The target was a DUF4440 domain-containing protein from Bacteroidota.

Target sequence: MKKIFGLLLTALFPLLLHAQNPVVVKQQATIMAQSMTKGDYKTLINYTYPKAVQLVGGKEKMISLITTGMEQMKAAKINFESVTVGDPGKFYKAGKEIHCLLPETLIMSSPKGRIAMHSHLLAVSADGGKNWSFLDLNNSGADKVSQLIPNFNPQLKIPATTTEPLQ

Starting minibinder sequence: SDDDLESFLNMMNLSVVKAKKKKPADVAIQALSYVLDDDLEGLELLDANESDPERMTYFLKYKGKEYFVIVFDFGDVYIALVLQVA

Modelled complex:
Amino acid sequence: MKKIFGLLLTALFPLLLHAQNPVVVKQQATIMAQSMTKGDYKTLINYTYPKAVQLVGGKEKMISLITTGMEQMKAAKINFESVTVGDPGKFYKAGKEIHCLLPETLIMSSPKGRIAMHSHLLAVSADGGKNWSFLDLNNSGADKVSQLIPNFNPQLKIPATTTEPLQ
Amino acid sequence: SDDDLESFLNMMNLSVVKAKKKKPADVAIQALSYVLDDDLEGLELLDANESDPERMTYFLKYKGKEYFVIVFDFGDVYIALVLQVA
């Protein structure tokens, strides 16, 4: 009974590691995206790829950078109207991590009009898809991402960011 | 390392320019050049606000697109944020 039960759990566990749940990564990406427009930069940074936070000099430095940037944008009458995320693409194994892309759409207003920016989030999980962290990828090729993210899967192609005027 | 930080910030449309005594407008142009991977021949400076020397802003136009650039003075380096606005 106990040995048979343990074998079933062991056999199911590898299948669960290969069968990613797209709902979880999209929910966490949506929380991060909404934190940006709400000005909840603690939540935003908690969903930011940890090495990025470390390279900036820690959470306080990153909060200061983002807060100051948002203040200057607001002073220039540039506002983020919405940030939305689409469904994740294919999941890639990247060493002990799992990676995927989610399309991201930023709607922004300025004195020059409104634009939509279509980009992608790189989602990274180190725990089998339970918890995810994100990087916003705008102009990065696989070569640049590989320099900063160990074991990045070169088969994960990052589409170019596009922008279009609205109204 | 400093190279890793610069590479990471540029991946995120954040340009780090290690220019100790460049003019901030030139830092803004260099940041856009790096983000676009382009020499910016024909670039136009549409507007500048240099009233706060720790965080100066620029509107640039290139190939029919308009960009807002914030240049932060972090002492030994500038950090520039680049955003397309039109």

All structures, and all effects judged from their interfaces, were computed rather than measured.

The first variant, F8D/Y34H, was made from the starting design, which served as the initial reference. Binder Phe8 in strand 1 lay against target Ala52, Leu55, Leu135 and Leu148, while Tyr34 in the binder's helix had no steady partner. Predicted affinity fell sharply, and no reliable complex emerged. Placing a charge in a hydrophobic patch was the likely cause, although the substitutions were not tested separately.

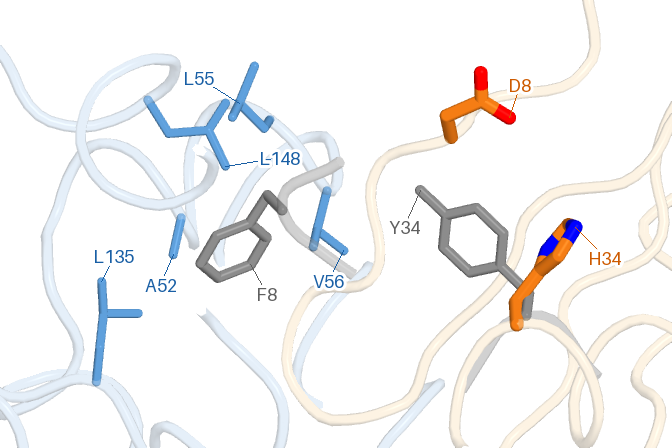
F8D/Y34H laid onto the reference pose, with old side chains gray, new ones orange, and target Ala52, Leu55, Leu135 and Leu148 blue. The close-ups each come from a single predicted structure, whose polar contacts are dashed; the description keeps to bonds found in a majority of the models.

N13Q/F72V lengthened binder Asn13 in strand 2, which touched target Asn138, and shortened Phe72 in strand 5, which rested on the target helix at Leu65, Thr68 and Gly69. The predicted effect was negative. The binder's placement became uncertain, leaving no contacts to explain the loss.

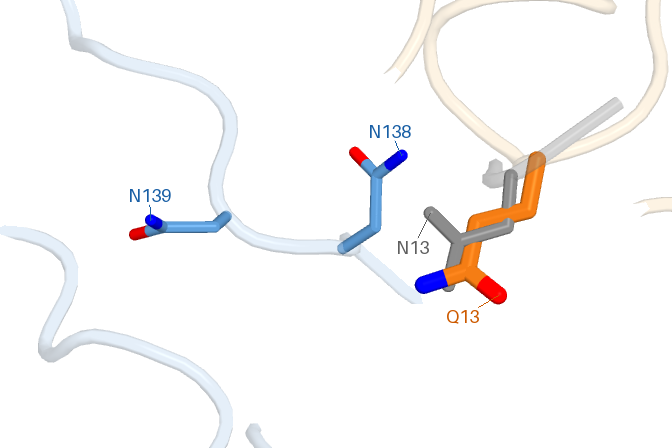
N13Q beside target Asn138 and Asn139.

N13T/V85I again replaced the binder residue next to target Asn138, and enlarged Val85 in strand 6, which met target Ile78. The pair was predicted to be damaging. Without a dependable pose, neither substitution could be singled out.

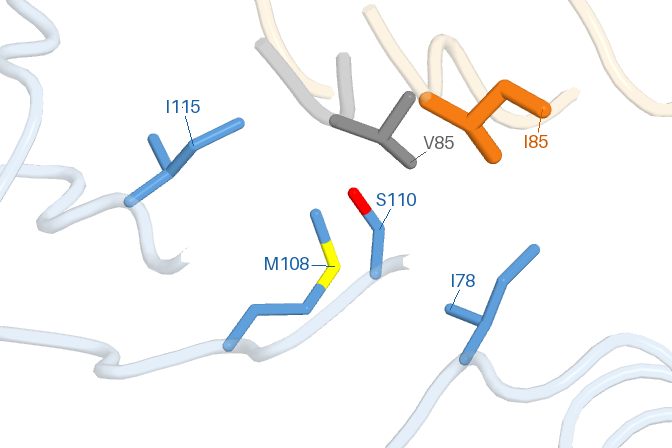
V85I near target Ile78, Met108, Ser110 and Ile115.

F72Q/V85I combined the same enlargement beside target Ile78 with a polar replacement for the binder ring on target Leu65, Thr68 and Gly69. Predicted affinity rose greatly, and this variant became the reference. Binder Gln72 hydrogen-bonded to the backbone of target Leu65 while still touching Leu65 and Thr68. Ile85 reached target Met108 and made a backbone hydrogen bond to Ser110. Since V85I had also appeared in a losing pair, the glutamine may have mattered more, but neither was isolated.

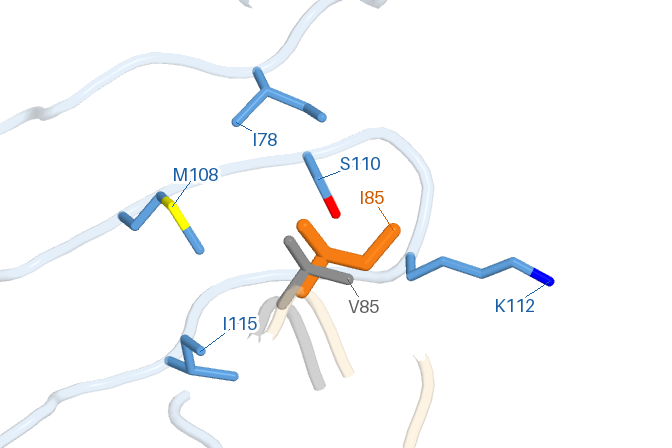
V85I among target Ile78, Met108, Ser110, Lys112 and Ile115.

D4N/Q84N neutralized binder Asp4, a loop residue against target Leu55, and shortened Gln84 in strand 6, which touched target Ile115 and hydrogen-bonded to Thr163. The predicted effect was strongly negative, with no trustworthy pose. The shorter amide may have fallen short of its partner, though the lost charge could also have contributed.

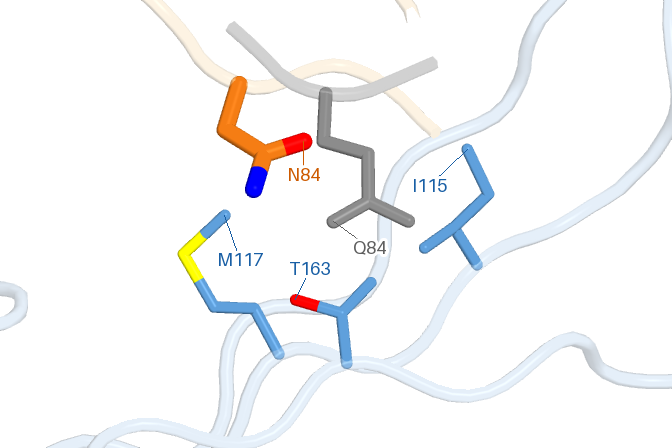
Q84N near target Ile115, Met117 and Thr163.

Q72K/F74V altered two binder contacts with target Leu65: the hydrogen-bonding Gln72 and the loop residue Phe74. Predicted affinity dropped steeply. The binder shifted, its Lys72 touched only the target's Gln72, and Val74 found no consistent partner. Losing both holds on Leu65 probably loosened the sheet from the target helix.

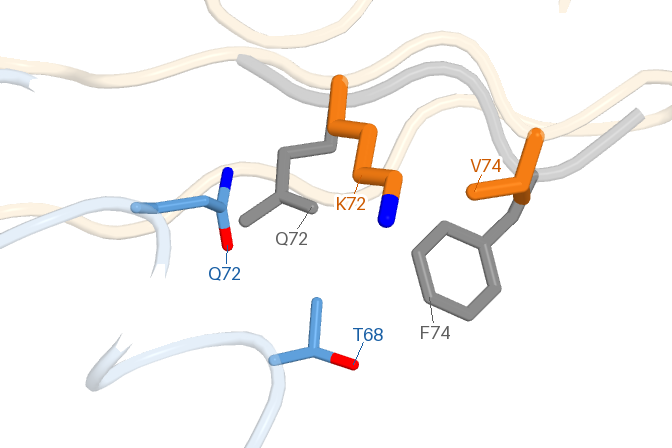
Q72K/F74V near target Thr68 and Gln72, with the old binder laid onto the new pose.

In F68S/I85W, serine replaced binder Phe68 of strand 5, which covered target Gln72, Met73, Ala76 and Ile78, and tryptophan replaced Ile85, which met target Ile78, Met108 and Ser110. This was predicted to be severely damaging, and the binder could not be placed reliably. Stripping a hydrophobic contact from one side of Ile78 while crowding the other was a plausible explanation.

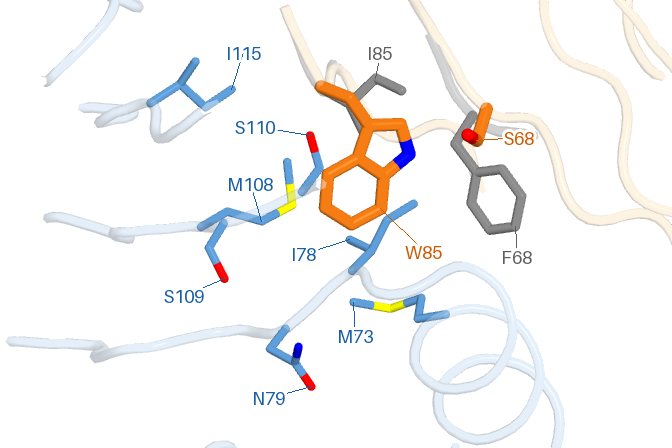
F68S/I85W laid onto the reference pose, near target Met73, Ile78, Met108 and Ile115.

R55Q/E66Y replaced two charged binder residues. Arg55 in strand 4 formed a salt bridge with target Glu71 and touched Thr68 and Gln72, while Glu66 in strand 5 paired with target Lys112. Predicted affinity fell. Gln55 kept only Thr68, and Tyr66 lay against Lys112 without balancing its charge, so the loss was probably electrostatic.

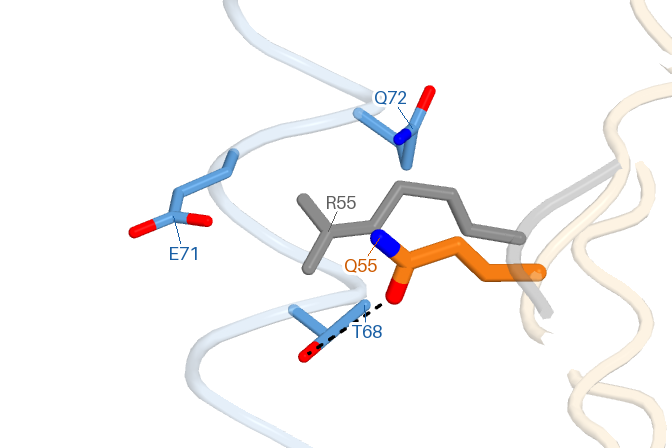
R55Q beside target Thr68, Glu71 and Gln72.

M12G removed a binder loop side chain that leaned on target Leu135. The predicted effect was strongly positive, and the substitution was carried into the reference. The pose changed: Gly12 made a backbone hydrogen bond to target Asp136, and binder Asn10 paired backbone to backbone with that same residue. Binder Leu5 left target Leu55 and Val56, and Ser7 left Leu148. Glycine's small size and conformational freedom probably let the main chain settle closer to the target.

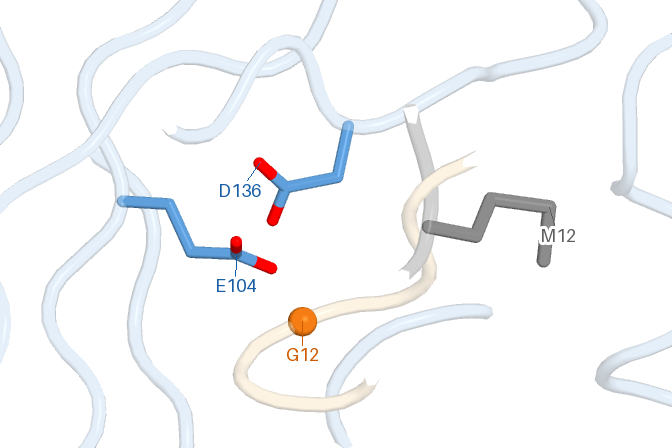
M12G near target Glu104 and Asp136, with the old binder laid onto the new pose.

T57Y/E66L changed binder Thr57 in strand 4, which touched target Gln72, and Glu66, the charge partner of target Lys112. A large fall in predicted affinity followed. Both new side chains kept those neighbours, but the salt bridge to Lys112 disappeared, as did that between binder Arg55 and target Glu71. Lost charge pairing was again a likely factor, though the tyrosine's bulk could not be excluded.

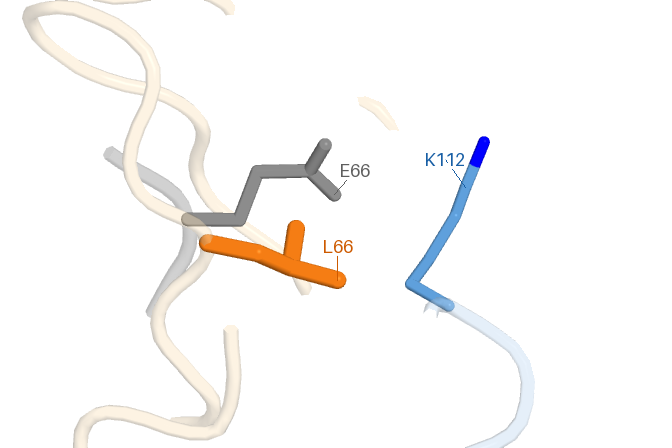
E66L beside target Lys112.

L81W enlarged a binder residue in strand 6 that sat against target Leu65. It was predicted to be damaging. Although the tryptophan also reached target Ile66, Gly69 and Met73, binder Asn10 lost its backbone pairing with Asp136, and binder Lys18 its hydrogen bond to the Leu55 backbone. The ring seemed to buy local contact at the expense of fit elsewhere.

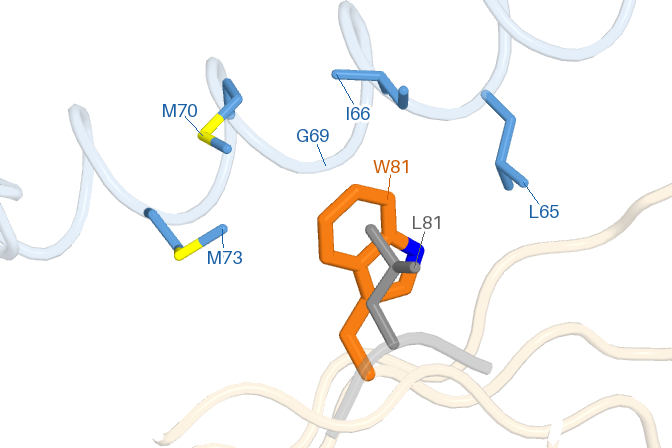
L81W against target Leu65, Ile66, Gly69, Met70 and Met73.

N13V replaced binder Asn13, which by now lay against target Leu106 and Met117. Predicted affinity fell a long way. Valine kept both neighbours and added target Phe80, but distant contacts vanished, including binder Arg55's salt bridge and binder Gln72's packing against Leu65. The local contacts did not explain the loss; the binder may have been seated less well overall.

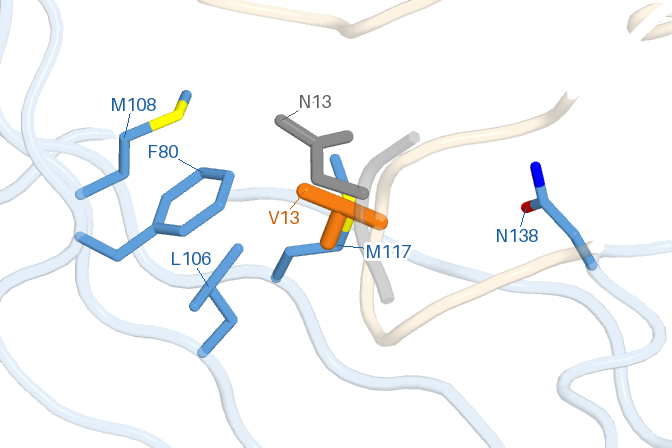
N13V among target Phe80, Leu106, Met108, Met117 and Asn138.

F59Y/L81D added a hydroxyl to binder Phe59 in strand 4, which only grazed target Ala76, and put an acid where Leu81 met target Leu65. The predicted effect was heavily negative, and no convincing pose remained. Burying a carboxylate against the hydrophobic helix face was the more probable culprit.

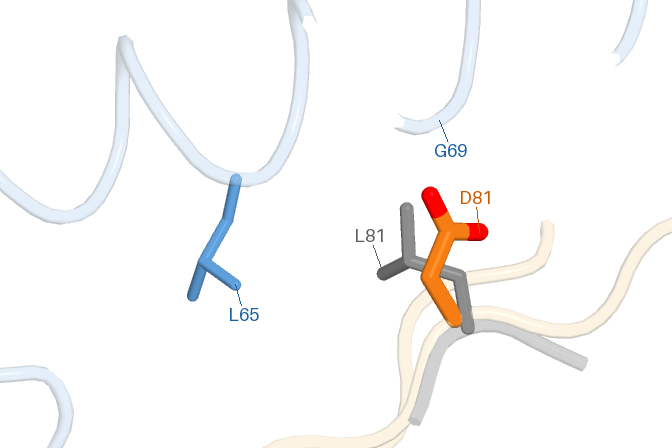
L81D near target Leu65 and Gly69.

L9N/N10L swapped two neighbours in binder strand 1. Leu9 touched target Met62, while Asn10 paired with the backbone of target Asp136, touched Asn138 and hydrogen-bonded to Ser140. The swap was predicted to be advantageous and became the reference. Asn9 took over the bonds to Asp136 and Ser140 and added one to the Asn138 backbone, while Leu10 nestled against target Thr48, Met62 and Ile66. This suggested that the strand had slipped by one residue, preserving its polar bonds and burying the leucine better.

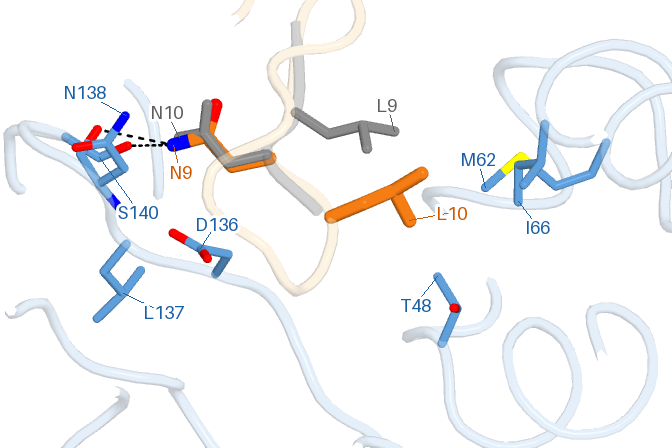
L9N/N10L among target Thr48, Met62, Ile66, Asp136, Asn138 and Ser140.

M11L changed the binder loop residue in a pocket lined by target Met32, Ala33, Leu44, Val83 and Leu121. Predicted affinity stayed about level, and the reference was kept. Leucine held the same neighbours and added target Met36, while binder Asn9 lost its bond to the Asn138 backbone. The pocket appeared to accept either shape.

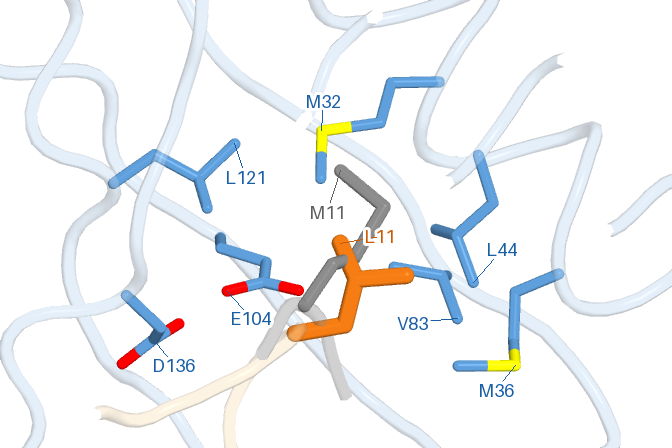
M11L among target Met32, Met36, Leu44, Val83 and Leu121.

N13T/A86W replaced binder Asn13, now hydrogen-bonded to target Ser119 and Asp136 and touching Leu106, Met117 and Asn138, along with the terminal Ala86 beside target Lys112. The pair was predicted to be tolerated but was not carried forward. Thr13 kept only Met117, whereas Trp86 spread over target Lys112, Gly113 and Pro165. A gain at the terminus may have offset a loss at position 13.

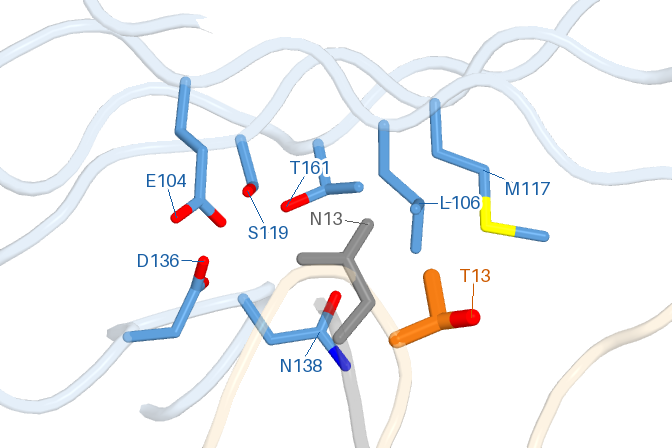
N13T near target Leu106, Met117, Ser119, Asp136 and Asn138.

M11K/R55V put a charge where binder Met11 filled its hydrophobic pocket and removed the arginine paired with target Glu71. The predicted effect was roughly neutral, so the reference stood. Lys11 ran along target Met32, Met36 and Val83 and formed salt bridges with Glu104 and Asp136, while Val55 still touched target Thr68 and Gln72. The new charge pairs may have made up for the lost Glu71 bridge and for binder Asn9's lost bonds to the target backbone.

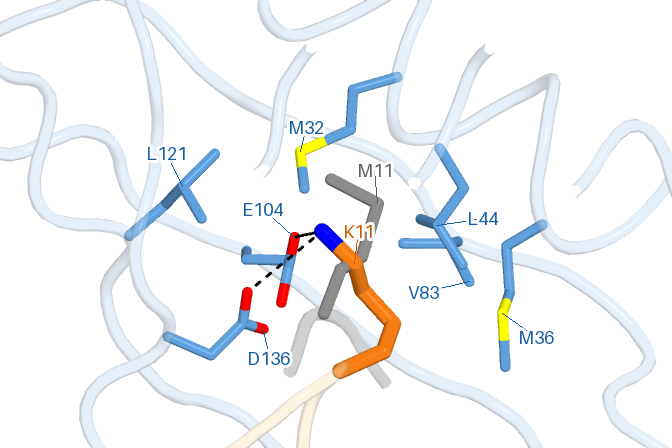
M11K among target Met32, Met36, Val83, Glu104 and Asp136.

The best design overall carried L9N/N10L/M12G/F72Q/V85I, with a confidently modelled interface and a predicted affinity far above that of the start.

Final sequence: SDDDLESFNLMGNLSVVKAKKKKPADVAIQALSYVLDDDLEGLELLDANESDPERMTYFLKYKGKEYFVIVQDFGDVYIALVLQIA

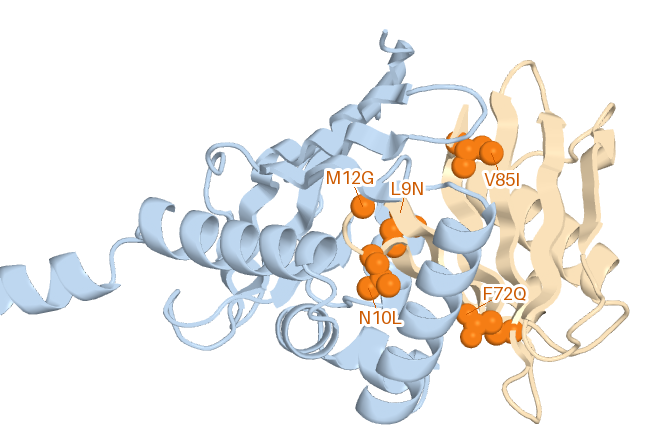
The final complex, with the target pale blue, the binder pale orange, and side chains that differ from the start as orange spheres.

The predictions favored a binder whose main chain lay close to target Asp136, with glycine at position 12 as the clearest single gain. Around it they favored hydrogen-bonding asparagines at 9 and 13, leucine at 10 against target Met62 and Ile66, and phenylalanine at 8 on the patch around target Leu55 and Leu135. Position 11 was more permissive, accepting methionine, leucine or, alongside R55V, a lysine that reached nearby acids.

Across the binder's sheet, the favored design had phenylalanines at 68 and 74, leucine at 81 and isoleucine at 85, covering the hydrophobic surface from target Leu65 to Ile78. It also had glutamine at 72 bonding to the helix backbone, glutamine at 84, and glutamate at 66 facing target Lys112, whereas Arg55 seemed more replaceable. Most of these preferences came from paired substitutions and were correspondingly less certain. The predictions argued against acids at 8 or 81, small side chains at 68 or 74, valine at 13, uncharged residues at 66, and tryptophan at 81 or 85. Extra hydrophobic contact brought no predicted benefit when it cost hydrogen bonds or salt bridges elsewhere.